Client: The target is a carbohydrate-binding protein from an unclassified Streptomyces, possibly just one domain of it, and the binder is a nanobody.

Target sequence: MRLYADGPDAAGTLQAELATDVLGTTRGDAATGLLGSGDRFGFRRVQFGAGADRMTVRVAAPGRGVTGALQVRLDSPKGRIVGVLPVQATGGADTWQEQSAKLPHTVTGSHDVYVVAAGGARTAAVDWLTFGR

Starting nanobody: QVQLVESGGGLVQSGDSLRLSCTASGRTFSELLMGWYRQAPGKRRELVADIDPDGNTNYADSVKGRFTISRDNTKDTVYLQMNSLKPEDTAVYYCNAIDLWKQKDYWGKGTQVTVSS

Computed backbone of the complex, before any changes:
């Protein structure tokens, strides 16, 4: 019997509030709240297929300028960084925008995916993310 | 600005080893995604290996088990140890640095590696 089932399609909408991997998170670290440095959420066995080289994240970020970054890491919360979104402030914690970044190299196959906030105490709230070309 | 200077290329025989070095100047090296690319005549430039700020590595399938990328953040230097070289490894090898925060990359001018049969 296989121990794994395939997870969501990377090109689909990965809803942050429905993230299933909470390993290493503290109580109250819901994927839908404002993320501070070190906060994270993840998805198991995301299917990238033939590949993605771009990510889009729907964020709300109070403050001004760059509020921090969202790192996308593969296979563990400290795994290989495959993308970084420097988050631009959106004008409020309930003001949502889609923001995008290139992935320096095409990501293929099946991976656990972790979104890790860095560089700010109130980087962003995240609604969803998706990967594409 | 980041400047990248490669060294270590040359002419060797099949089965030999070489070590390439790339020294960075200008910006904070420890925050960069460092990598090696190569381009053979008539071919597109391809990724050989990269190493992120945390030391996580990625390799092209054609070099796995033969090449090792490493970095020394105290010397602002990335290395490519190339073992069991084959004629198909002949190419100009380029050092690359990517500032993931600014979405900007930097390239060295390249060093020639030639592997004779």
């Amino acid at each position: 019997m296989r121990l794994y089932a395939d997870g969501p399609d990377a090109a689909g909408t990965l809803q942050a509030e429905l993230a299933t991997d909470v390993l290493g998170t503290t109580r109250g670290d819901a994927a839908t709240g404002l993320l501070g440095s070190g906060d994270r959420f993840g998805f198991r066995r995301v299917q990238f297929g033939a590949g993605a080289d771009r990510m889009t994240v729907r964020v709300a970020a109070p403050g001004r300028g760059v509020t921090g970054a969202l790192q996308v890491r593969l296979d563990s919360p400290k795994g290989r960084i495959v993308g970084v979104l420097p988050v631009q402030a959106t004008g409020g914690a309930d003001t949502w925008q889609e923001q995008s970044a290139k992935l320096p190299h095409t990501v293929t196959g099946s991976h656990d995916v972790y979104v890790v906030a860095a560089g700010g105490a109130r980087t962003a709230a995240v609604d969803w993310l998706t990967f594409g070309r | 600005q980041v400047q990248l200077v490669e060294s270590g290329g040359g002419l060797v025989q099949s089965g030999d080893s070489l070590r390439l070095s790339c020294t960075a100047s200008g910006r904070t090296f420890s925050e960069l995604l460092m990598g090696w690319y190569r381009q053979a005549p008539g071919k597109r430039r391809e990724l050989v290996a990269d190493i992120d700020p945390d030391g996580n590595t990625n390799y092209a399938d054609s070099v796995k088990g033969r090449f090792t990328i490493s970095r020394d953040n105290t010397k602002d230097t990335v290395y490519l140890q190339m073992n069991s070289l084959k004629p198909e490894d002949t190419a100009v090898y380029y050092c690359n640095a990517i500032d993931l925060w600014k979405q900007k990359d930097y390239w060295g001018k390249g060093t020639q590696v030639t592997v004779s049969s």

Where is the site?

Consultant: It lies mainly on strands, around the target's Arg73, Arg80 to Val84 and Lys102, with Lys78, Pro104 and His105 in loops. Numbering is sequential along each chain, with no antibody scheme. All structures and outcomes here come from prediction, not measurement. Each mutant is compared with the template, the best design so far.

Client: What does L100Y+Q103E do?

Consultant: It is predicted to be deleterious. In the template's CDR3, Leu100 rests against the target's Val84 and Pro104, and Gln103 hydrogen-bonds to the backbone of Lys102. The mutant cannot be placed reliably, so either the added hydroxyl or the new charge could be responsible.

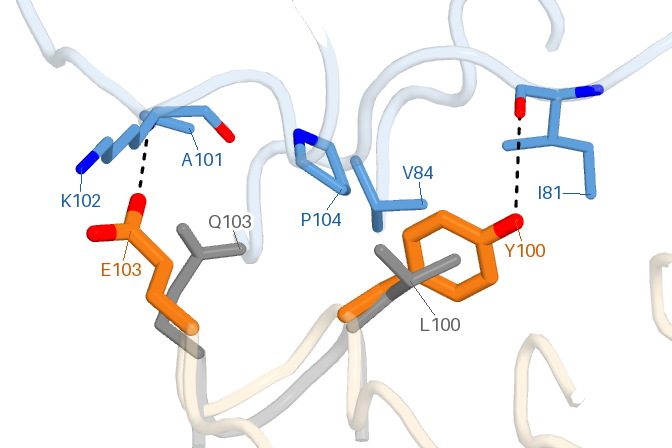
L100Y+Q103E near target Ile81, Val84, Lys102 and Pro104, with old side chains gray, new ones orange and target residues blue. Only one of the repeated predictions is pictured each time, with dashes for its possible hydrogen bonds; the description keeps to bonds found in a majority of the models.

Client: And N56D+W101L?

Consultant: The modelled interaction gets weaker. Asn56 in CDR2 hydrogen-bonds to the target backbone at Lys78 and Gly79, while Trp101 in CDR3 covers a patch including Val66 and Pro86. Aspartate cannot donate such bonds and leucine covers less surface, but with the mutant's pose uncertain, these are only possible explanations.

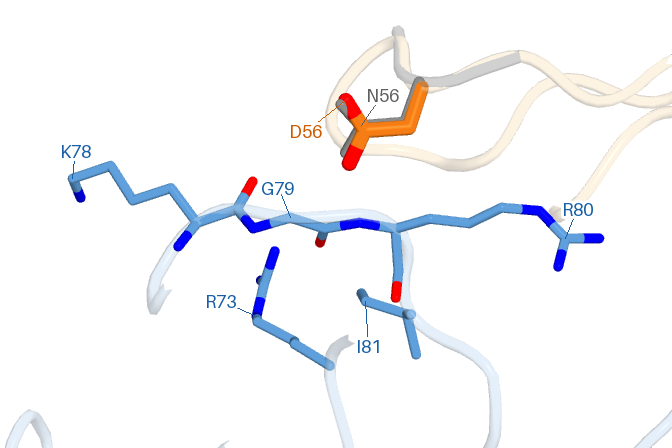
N56D overlaid on the template's pose, near target Lys78, Gly79 and Arg80.

Client: What about D50S+D52I in CDR2?

Consultant: That comes out behind in the prediction, without a dependable pose. The template's Asp50 forms a salt bridge with target Arg80 and a hydrogen bond to His105, and Asp52 bonds to the backbone of Ile81. Removing both acids beside a basic surface plausibly costs electrostatic attraction.

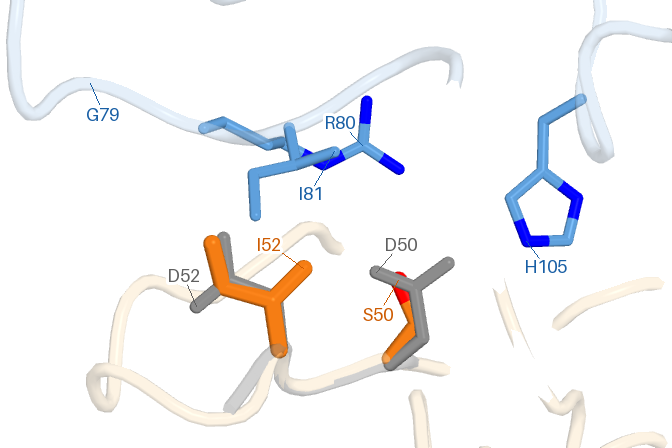
D50S+D52I overlaid on the template's pose, near target Arg80, Ile81 and His105.

Client: How does D52Y+T57L fare?

Consultant: The predicted effect is negative. Bulky tyrosine replaces the aspartate that bonds to the target's Ile81 backbone, whereas Thr57 only grazes Arg80. That makes position 52 the likelier cause, though no trustworthy complex emerges to confirm it.

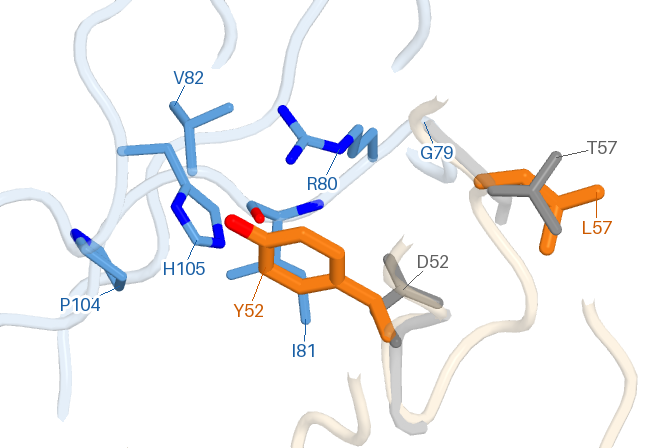
D52Y+T57L overlaid on the template's pose, near target Arg80 and Ile81.

Client: What happens with N58F+I98V+L100F?

Consultant: It is predicted to bind better and becomes the template. Phe58 lies against target Arg80, as asparagine did, but offers an aromatic face that suits arginine. Val98 settles onto Pro104, which isoleucine hardly reached. Phe100 keeps leucine's contacts with Val84 and Pro104 and extends to Ile81 and Gly83, while the binder's Gln103 gains Ala101. Fuller coverage of this nonpolar patch probably helps, although the substitutions share the credit.

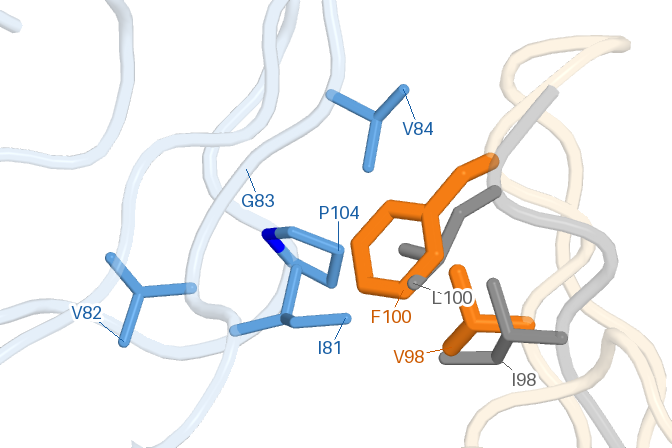
I98V and L100F beside target Ile81, Gly83, Val84 and Pro104.

Client: And T28I+P53F?

Consultant: The modelled interaction gets stronger, so both carry forward. Position 28 in CDR1 makes no lasting contact before or after, but Phe53 leans on target Ile81, which proline only brushed. The pose also shifts. The binder's Leu33 reaches Ile81, Leu47 moves from His105 to Arg80, and Asp52 trades its backbone bond for a salt bridge with Arg73, while Asn56 loses its bond to the Lys78 backbone. The gain may reflect this whole rearrangement.

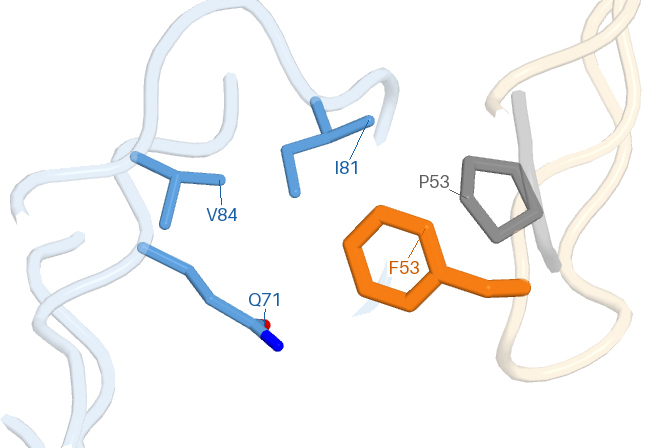
P53F beside target Gln71, Ile81 and Val84.

Client: What does N56D+F58Y give?

Consultant: It is predicted to bind worse. Asp56 swaps asparagine's contact with target Lys78 for a salt bridge to Arg73, and Tyr58 stays against Arg80. The contacts don't readily explain the loss, but the binder's Asp52 and Asp54 already neighbour Arg73, so another acid might crowd like charges together.

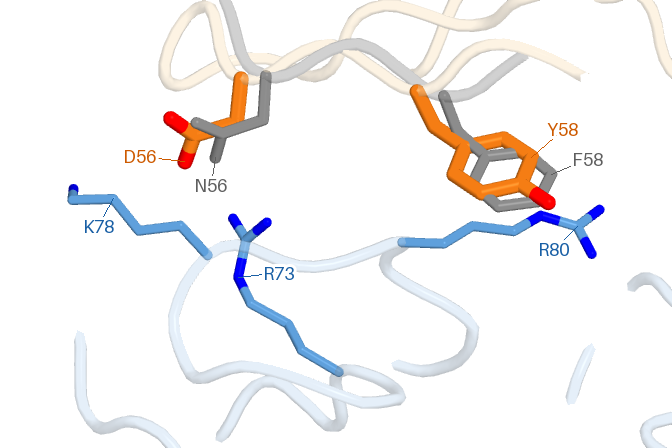
N56D+F58Y with target Arg73, Lys78 and Arg80.

Client: How about F58W+V98M?

Consultant: This pair is predicted to be deleterious. Trp58 and Met98 keep the same target partners, Arg80 and Pro104, but other contacts change. The binder's Leu33 slides from Ile81 to Pro104 and Leu47 from Arg80 to His105. Asp50 gains a hydrogen bond to His105, while Asp52 loses its Arg73 salt bridge. The larger side chains may push the binder out of its favored seating.

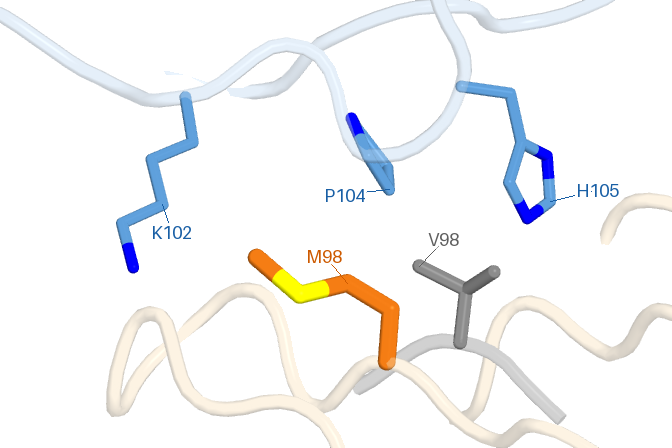
V98M near target Lys102, Pro104 and His105.

Client: What is the effect of L33F+N56S?

Consultant: The modelled interaction gets much weaker, and the binder has no clear placement. In the template, Leu33 of CDR1 meets target Ile81 and Asn56 meets Lys78. Phenylalanine may be too large for its spot, or serine too short.

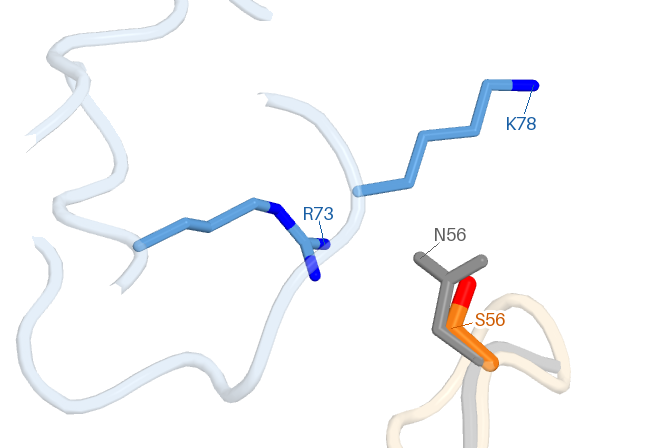
N56S overlaid on the template's pose, near target Arg73 and Lys78.

Client: And L33P+F100V?

Consultant: It comes out far behind in the prediction. Both original residues touch target Ile81, and Phe100 also spans Val82 to Val84 and Pro104. Valine is probably too small to cover that surface, and proline could distort the backbone, though the pose is too uncertain to tell.

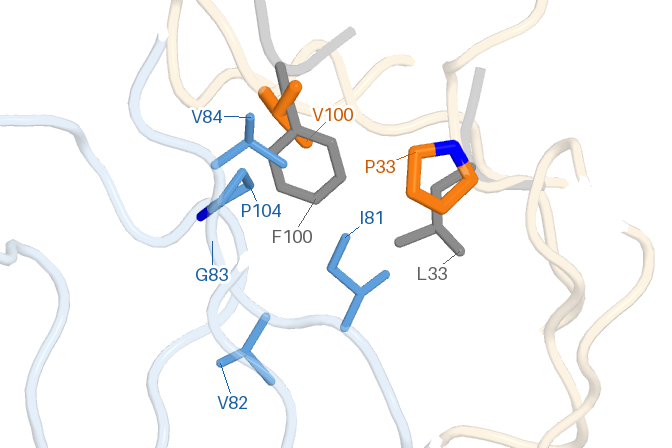
L33P+F100V overlaid on the template's pose, near target Ile81, Val84 and Pro104.

Client: What about F100Q+D105T?

Consultant: The predicted effect is strongly negative, with no reliable pose. The binder's Asp105 only skims the target's Pro104 and His105, so the likelier problem is exchanging Phe100's broad nonpolar contact for a polar amide.

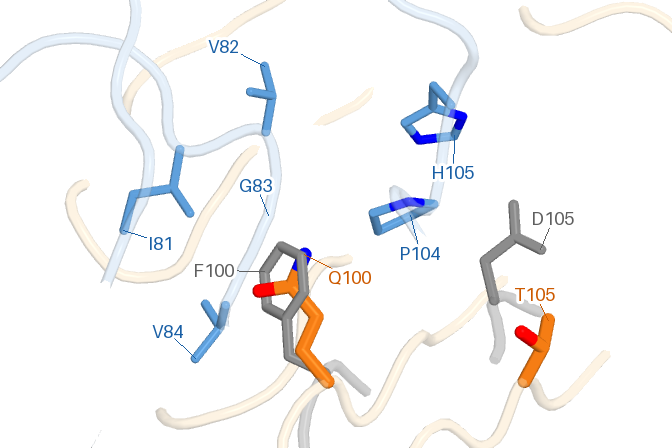
F100Q+D105T near target Ile81, Val84, Pro104 and His105.

Client: How does D50T+F53Y+D105N compare?

Consultant: It is predicted to bind much worse. Thr50 cannot form the salt bridge to target Arg80, Tyr53 adds a hydroxyl to the ring beside Ile81, and Asn105 alters a marginal contact. The lost charge pairing is a reasonable suspect, but the mutant's position is unresolved and no substitution is isolated.

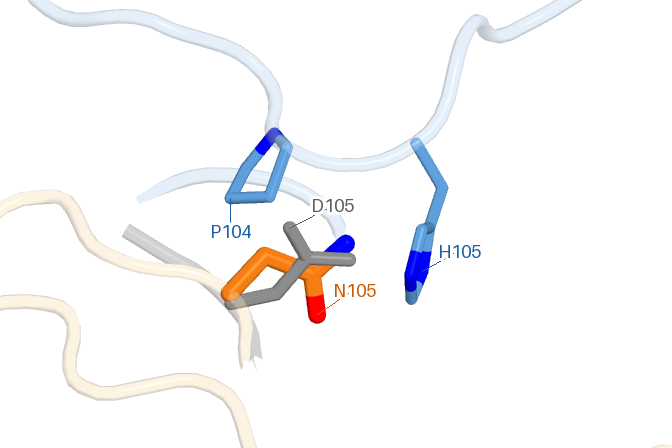
D105N overlaid on the template's pose, near target Pro104 and His105.

Client: And D52Q+N56W?

Consultant: That is predicted to be highly deleterious, again without a credible pose. Glutamine lacks the charge that pairs Asp52 with target Arg73, and tryptophan is far bulkier than the asparagine beside Lys78. Either could unsettle CDR2.

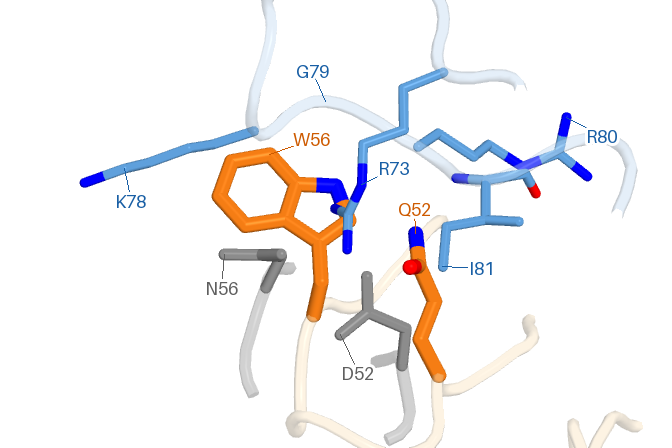
D52Q+N56W near target Arg73, Lys78 and Ile81.

Client: What does E31L+D105L do?

Consultant: It comes out ahead in the prediction and is the new template. The binder's Leu105 sits against the target's Pro104 and His105, which aspartate scarcely met; a nonpolar side chain plausibly suits those rings. Position 31 in CDR1 stays off the interface, though an indirect contribution is possible.

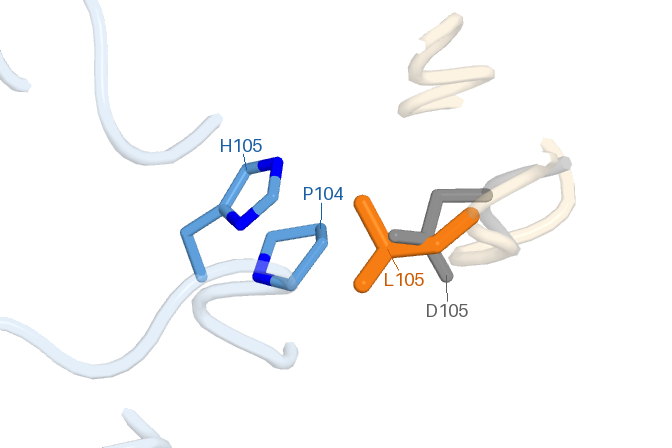
D105L beside target Pro104 and His105.

Client: How about D50E+W101K?

Consultant: The modelled interaction gets weaker. Glu50 keeps the salt bridge to target Arg80 and also lies along it, but the binder's Asp52 loses contact with Ile81 and Asn56 with Lys78. Trp101 by now only brushes Pro86, and lysine finds no steady partner. The longer acid may displace CDR2, or the added positive charge may disfavor this basic site.

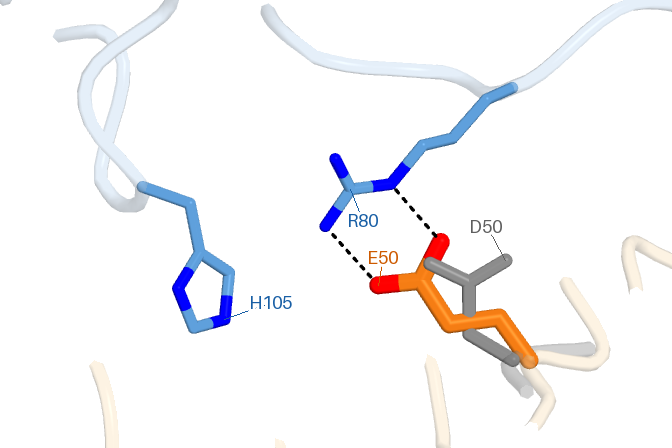
D50E near target Arg80 and His105.

Client: And M34L+K104E?

Consultant: The pair is predicted to be neutral, so the template stays. Neither binder position has a persistent target contact before or after, which may be why even a charge reversal makes little difference.

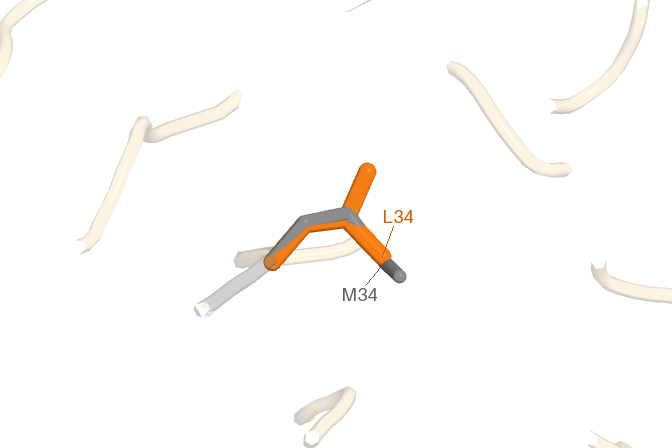
M34L, with no target residue near enough to be drawn.

Client: Which design is best overall?

Consultant: The one carrying T28I+E31L+P53F+N58F+I98V+L100F+D105L. It is predicted to bind far better than the starting nanobody, with a confidently modelled interface.

Final sequence: QVQLVESGGGLVQSGDSLRLSCTASGRIFSLLLMGWYRQAPGKRRELVADIDFDGNTFYADSVKGRFTISRDNTKDTVYLQMNSLKPEDTAVYYCNAVDFWKQKLYWGKGTQVTVSS

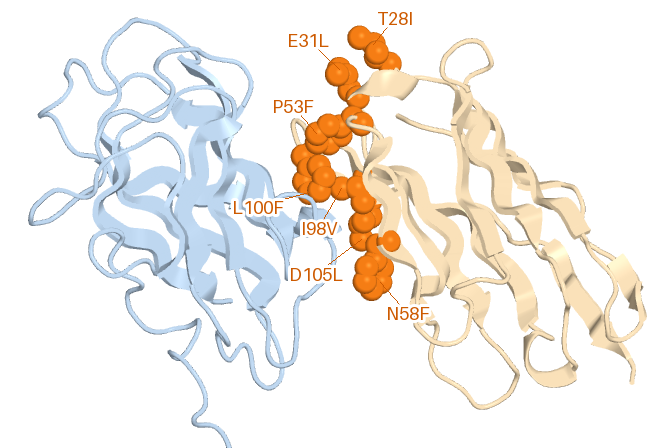
The final complex, with the target pale blue, the binder pale orange and side chains that differ from the start as orange spheres.

Client: So what does this target want from a binder?

Consultant: The predictions favor short acids facing its arginines: binder Asp50 for Arg80, and Asp52 and Asp54 for Arg73, with Asn56 kept beside Lys78. They also favor close nonpolar coverage, with Leu33 and Phe53 on target Ile81, Phe58 and Leu47 on Arg80, and Phe100 across Ile81 to Val84 and Pro104. Binder Val98 adds to the cover of Pro104, and Leu105 meets both Pro104 and His105. Hydrogen bonds from binder Tyr37 and Asn96 to His105, and from Gln103 to the Lys102 backbone, complete the fit.

The predictions discourage replacing the aspartates at binder positions 50 and 52, adding an acid at 56, enlarging 33, 58 or 98, and making 100 small or polar. Since the substitutions all come in combinations, each single-position preference remains an inference.